# Designing a minibinder against a Bacteroidales toxin component

The target was the toxin component of a Bacteroidales toxin-antitoxin system.

Target sequence: MLRDKEINKILESSSMIVCGYAFMWMEDGNIRIIGLNNPNHALVIRPNGEVLETNMDDVEVEIVIGYWTRNQKYMKEDS

Starting binder: SKSILERLKEEGDGEVVFVRDKVSGFFYLQVFPSKKLSPEEAEELMRELGLKNWKELIEYLQKEFN

Computed backbone of the complex, before any changes:
Amino acid sequence: MLRDKEINKILESSSMIVCGYAFMWMEDGNIRIIGLNNPNHALVIRPNGEVLETNMDDVEVEIVIGYWTRNQKYMKEDS
Amino acid sequence: SKSILERLKEEGDGEVVFVRDKVSGFFYLQVFPSKKLSPEEAEELMRELGLKNWKELIEYLQKEFN
């Protein structure tokens, strides 16, 4: 019940979802990534993949950075 | 005749990606590398699978593909 509301809020803010991770733009131009299966875990990166903040472990970070690297074009909407 | 889901599994070396369309506000399903599902196609997939909303569709596809 509370998890459903939490997930809905994350989805509303998200521009992209890959493999259970929701990616959203921050106002400063960085990206926040939240694990939908563990929404207390988050990762903040620069667009180039540089890790700024996280409470994910190193293995999870590596996996999520891989998702960003391969799919960032779908969030970058240059016309 | 193969379902959308079966075709995605066979093409198989990409990731299933949900991308928000800024005009409509709905997610599109972006399939690596060659296919994009419209919101209408995604709704049809949800009906075929008995799923009620985008949250359930996302969870289902995470389980099936990732």

All structures and binding changes here were computed rather than measured, reflecting how a structure prediction model judged each variant's interface.

## Round 1: V19→E, Q62→K

Mutating the starting binder with V19→E and Q62→K gave a predicted loss. V19, on the first strand, had rested against target Y74, and Q62, on the third helix, against target C19 and G20. Charge may have suited either site poorly, but the variant could not be docked reliably. The starting design remained the template.

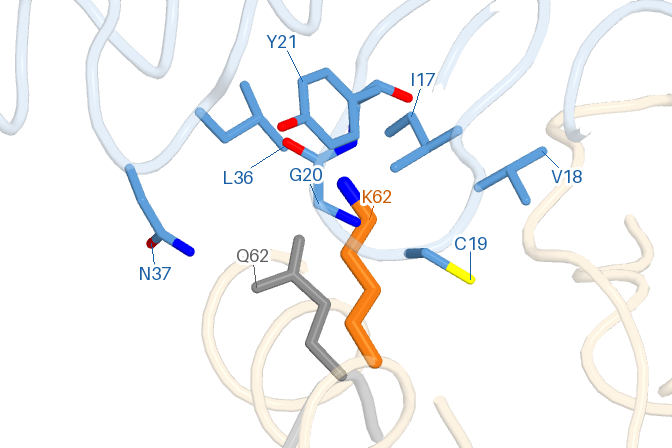
Q62→K near target C19 and G20, laid onto the earlier design's pose, with the old side chain gray, the new one orange and target residues blue. Throughout, dashed lines are the polar contacts of just the one model drawn; the discussion ignores those that don't recur across predictions.

## Round 2: F18→K

F18→K ranked worse, leaving the binding mode uncertain. Binder F18 had formed a backbone hydrogen bond with target I17 and packed against it. Lysine can make the same backbone bond, so the loss probably came from replacing a hydrophobic ring with a charge.

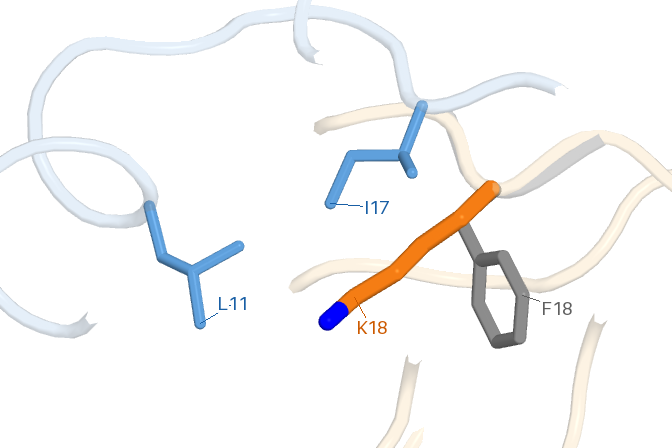
F18→K beside target L11 and I17.

## Round 3: E15→P, K55→R

E15→P with K55→R was predicted to be beneficial and became the template. Binder loop residue E15 had touched target V18 and Y67, formed a salt bridge with R70 and hydrogen-bonded to N71. Proline traded all this for contact with target C19. On the third helix, arginine kept lysine's salt bridge to target D4 and its packing against I7 and L11, and also leaned on D4. Neither mutation was tested alone, but the glutamate's polar contacts appeared dispensable.

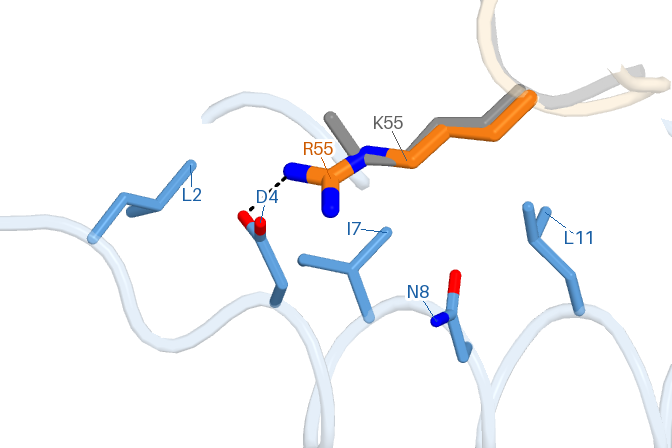
K55→R near target D4, I7 and L11.

## Round 4: F27→Y, Q30→R

F27→Y and Q30→R together were predicted to destabilize the complex greatly. Both lay on the binder's second strand, where F27 had contacted target I17 and Q30 target Y74. With no dependable model of the bound variant, the added hydroxyl and added charge could not be judged separately.

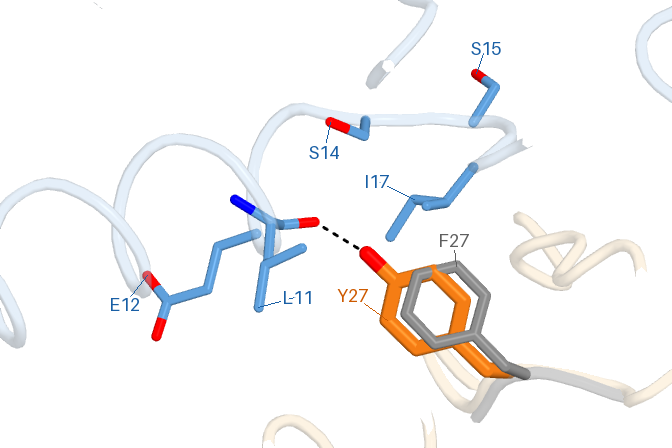
F27→Y near target L11 and I17.

## Round 5: V19→L, Q30→R

A large predicted loss followed V19→L with Q30→R. Both original binder residues had packed against target Y74, so this pair enlarged two side chains around one ring. Crowding was possible, although the complex was too uncertain to show it.

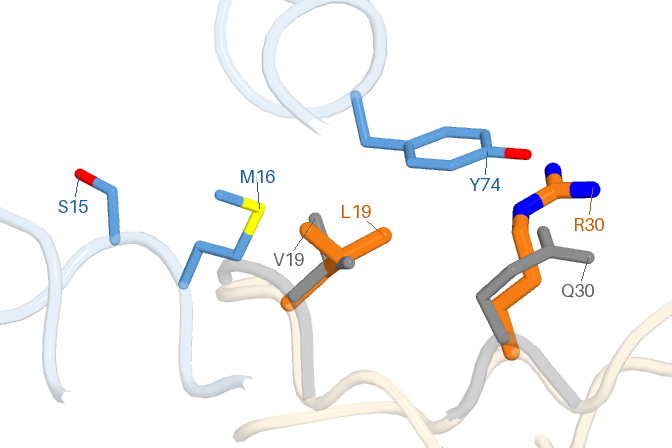
V19→L and Q30→R near target M16 and Y74.

## Round 6: V19→L, F27→Y, Q30→R, Q62→E

The combination V19→L, F27→Y, Q30→R and Q62→E ranked far worse, again without a credible bound arrangement. Binder Q62 had been touching target C19 and G20 and hydrogen-bonding to the G20 backbone. Since the other three mutations had already appeared in large losses, little could be learned about glutamate here.

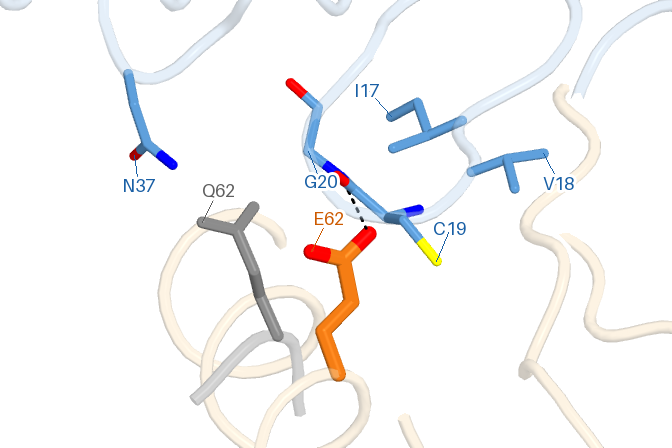
Q62→E near target C19 and G20.

## Round 7: D13→E, F26→A, R55→H, Q62→E

D13→E, F26→A, R55→H and Q62→E produced a large predicted gain, and all four entered the template. Binder positions 13 (loop) and 26 (second strand) had no persistent target contact before or after. H55 retained only target I7, giving up D4 and L11. E62 hydrogen-bonded to the backbone of target C19 as well as G20, while packing only against C19. A carboxylate suits exposed backbone NH groups, which may have helped, but its contribution was not isolated.

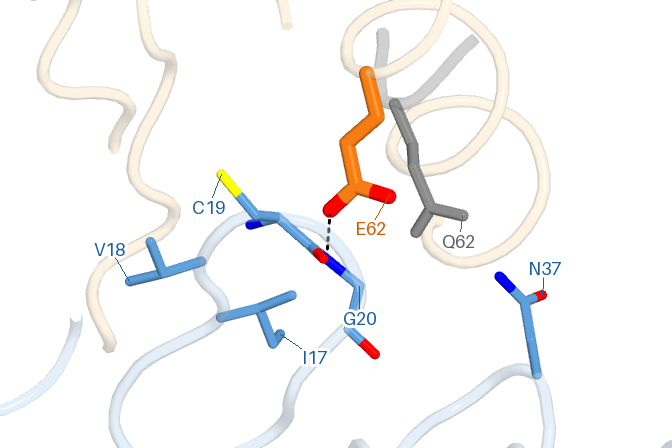
Q62→E with target V18, C19, G20 and N37.

## Round 8: V17→G, V19→A, R20→F, Q30→E

V17→G, V19→A, R20→F and Q30→E were computed to be highly unfavorable, and no trustworthy complex emerged. Binder V17 had covered target M16 and V18, while V19 and Q30 had met Y74. Binder R20 had paired with the target S15 backbone and hydrogen-bonded to the backbones of L11 and S14. Smaller side chains probably weakened the packing, and phenylalanine's ring could not replace arginine's hydrogen bond donors.

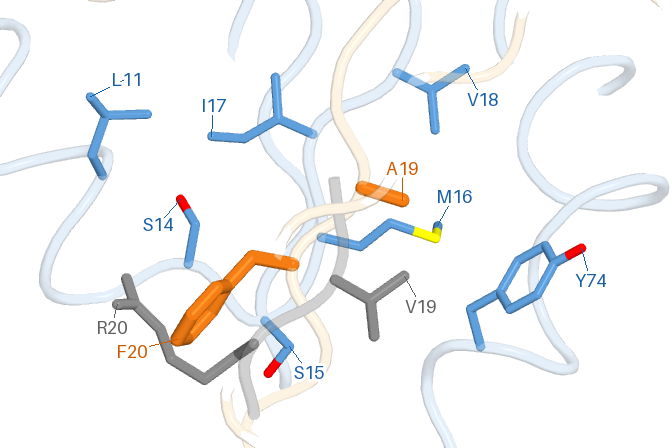
R20→F and V19→A near target L11, S14, S15 and Y74.

## Round 9: V17→I, V19→G, K22→E, E62→D

The variant carrying V17→I, V19→G, K22→E and E62→D ranked far worse and could not be placed with confidence. Isoleucine added bulk where the binder met target M16 and V18, glycine removed the side chain facing Y74, and aspartate shortened the reach toward C19 and G20. Binder loop residue K22 had lacked a consistent partner. No single cause could be assigned.

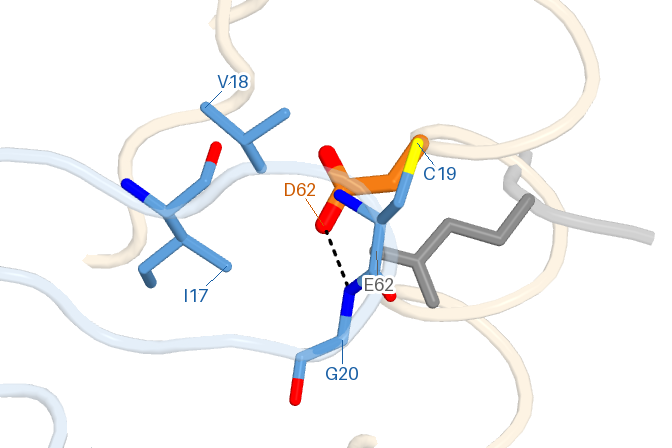
E62→D near target C19 and G20.

## Round 10: V19→L

V19→L alone was predicted to be strongly deleterious. Binder V19 had sat against target Y74, and leucine left the docking unresolved. Both are hydrophobic, so shape probably mattered: valine is compact, and its β-branching suits a strand. This mutation might have been enough to explain rounds 5 and 6.

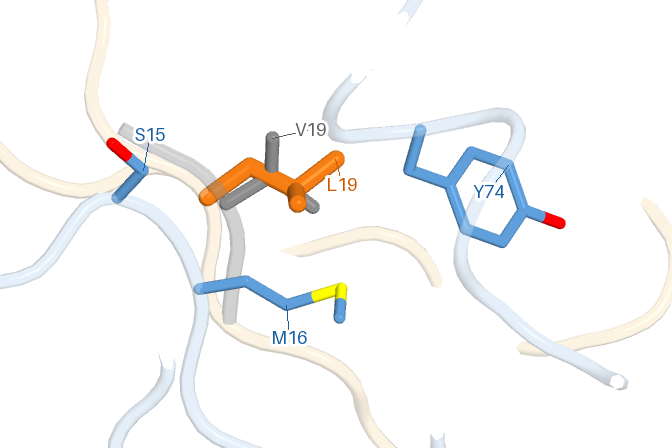
V19→L near target S15, M16 and Y74.

## Round 11: H55→R

H55→R was predicted to be neutral, so histidine stayed. Arginine kept the contact with target I7 and restored both the D4 salt bridge and packing against L11. These extra contacts brought no evident benefit, suggesting that the gain in round 7 came from its other mutations.

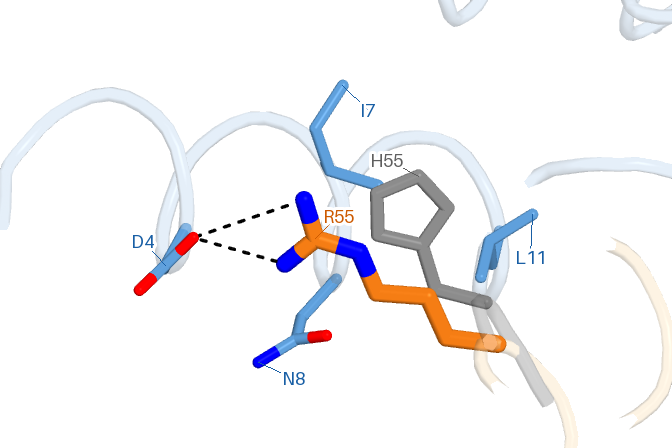
H55→R near target D4, I7 and L11.

## Round 12: Q30→R, F32→S

Q30→R with F32→S was predicted to stabilize the complex, and both were carried forward. Binder Q30 and F32, on the second strand, had both contacted target Y74. R30 maintained that contact, S32 did not, and binder P15 picked up target V18 and C19. Arginine can lie along an aromatic ring, and serine may have made room for it. Q30→R had previously appeared only in losses, but always with V19→L or F27→Y and with F32 still present.

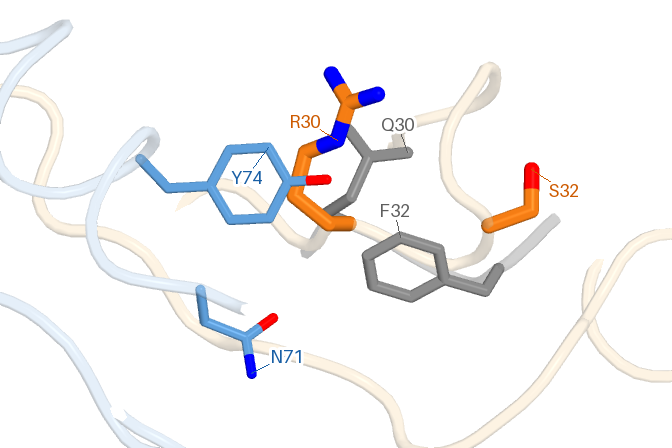
Q30→R and F32→S near target N71 and Y74.

## Round 13: M46→K, L51→F

M46→K and L51→F ranked about level with the template and were not kept. Neither binder position, in the second helix and a loop respectively, engaged the target steadily before or after, which was consistent with the unchanged prediction.

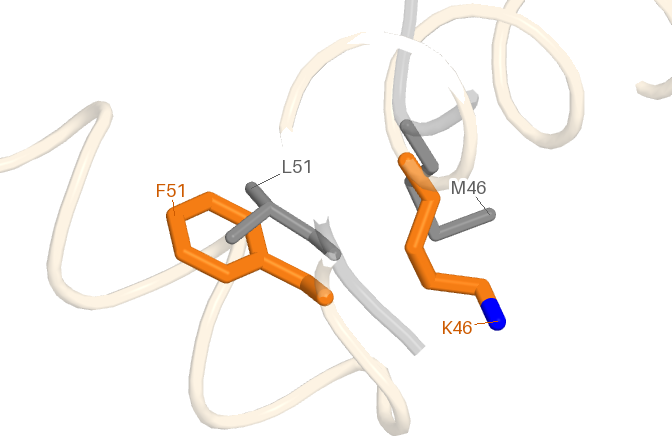
M46→K and L51→F, with no target residue close enough to be drawn.

## Round 14: Y28→I, S32→N, H55→R, N66→Q

Y28→I, S32→N, H55→R and N66→Q brought a large predicted loss. Binder position 28, on the second strand, lost faint contacts with target Y74 and E77, and terminal position 66 lost one with C19. N32 now grazed target Y74, R55 regained D4 and L11, and binder R20 added a hydrogen bond to the target E12 backbone. These changes did not explain so large a loss, though the earlier neutrality of H55→R pointed toward the other mutations.

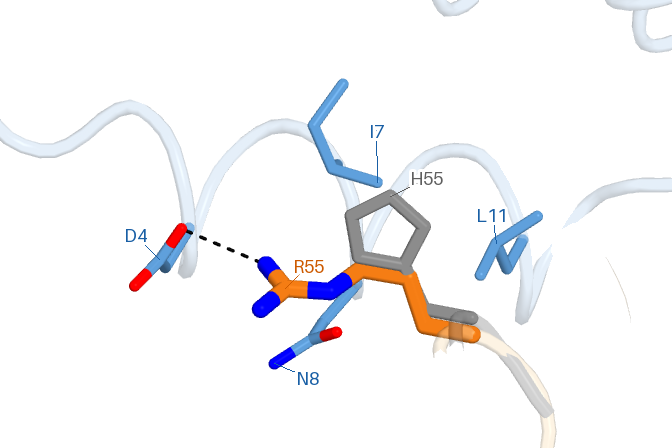
H55→R with target D4, I7, N8 and L11.

## Round 15: F27→Y

On its own, F27→Y ranked far worse. Tyrosine still packed against target I17 and added a hydrogen bond to the target L11 backbone, while binder R20 gained one to the target E12 backbone. The hydroxyl may have cost more to bury in this hydrophobic spot than its bond returned. The same mutation could have accounted for round 4.

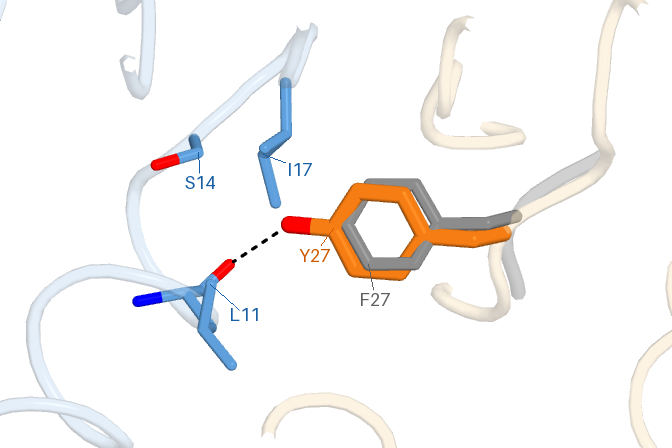
F27→Y near target L11, S14 and I17.

## Round 16: E62→S

E62→S was computed to be favorable and became the template. Glutamate's hydrogen bond to the target G20 backbone gave way to serine packing against C19, and binder P15 lost touch with target V18. A small, uncharged residue may have fitted this target loop more easily, although the contacts alone did not account for the gain.

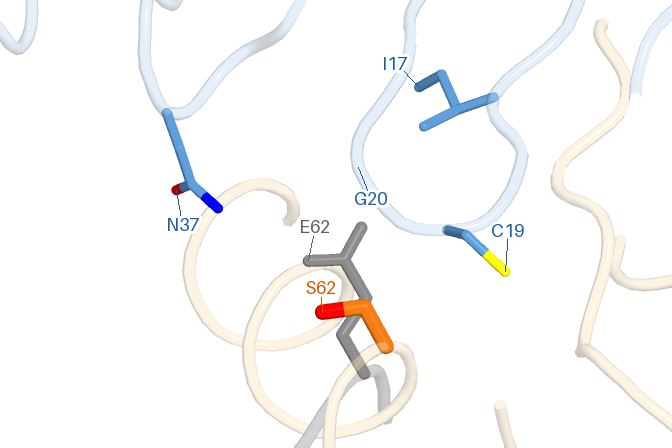
E62→S near target C19 and G20.

## Round 17: V19→I, R20→Y, K22→Q, S62→D

V19→I, R20→Y, K22→Q and S62→D were predicted to destabilize the complex severely. Binder Y20 preserved the pairing with target S15 but lost arginine's hydrogen bonds to the L11 and S14 backbones, a plausible but unproven cause. I19 touched target M16 as well as Y74, and Q22 lost lysine's marginal contacts with target M75 and D78. D62 stayed against target C19, where binder N66 now also packed.

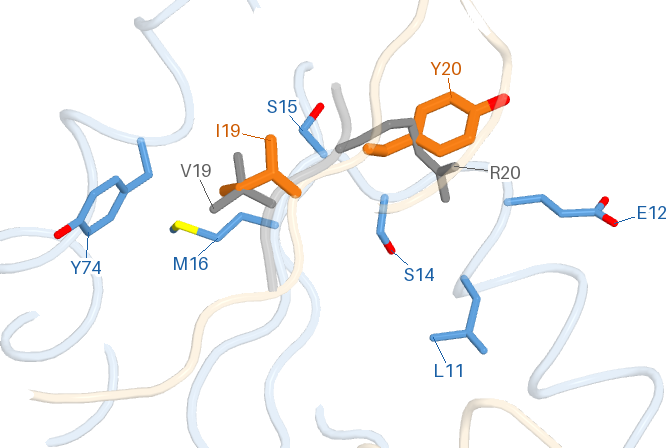
R20→Y and V19→I near target L11, S14, M16 and Y74.

## Round 18: N66→R

N66→R made no appreciable difference to predicted binding and was not adopted. The binder's last residue had only brushed target C19, and arginine found no lasting partner, so that contact seemed to matter little.

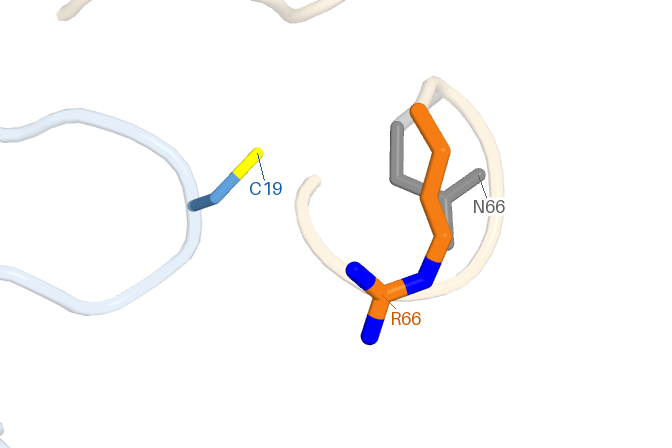
N66→R near target C19.

## The final design

The best design was the template from round 16. It ranked far better than the start and had a confidently predicted interface, carrying D13→E, E15→P, F26→A, Q30→R, F32→S, K55→H and Q62→S.

Final binder: SKSILERLKEEGEGPVVFVRDKVSGAFYLRVSPSKKLSPEEAEELMRELGLKNWHELIEYLSKEFN

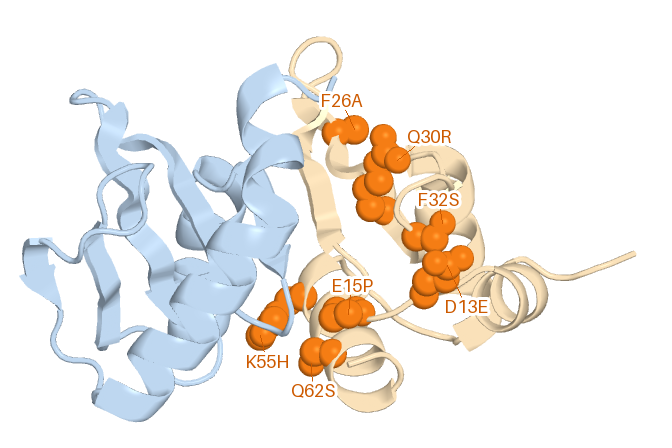
The final complex, with the target pale blue, the binder pale orange and side chains that differ from the start as orange spheres.

## What this target wants from a binder

The predictions favored a binder strand paired with the target's S15–V18 strand through the backbones of binder F18 and R20. Hydrophobic side chains surrounded this pairing: binder V17 covered target M16 and V18, binder F18 and F27 met target I17, and binder I58 contacted target L11, I17 and L36. Binder R20 also supplied hydrogen bonds to the target L11 and S14 backbones. Both of its aromatic replacements appeared in large predicted losses, though never alone.

Against target Y74, the predictions favored compact V19, together with the R30 and S32 pair. Near target C19 they favored serine over glutamate at binder position 62 and accommodated proline at 15. Histidine and arginine served about equally at binder position 55, beside target I7, and salt bridges to target D4 and R70 appeared unnecessary.

The clearest mutations to avoid were F18→K, V19→L and F27→Y, each predicted to be deleterious alone. Keeping the shape and hydrophobic character of these central side chains appeared to matter more than adding polar contacts.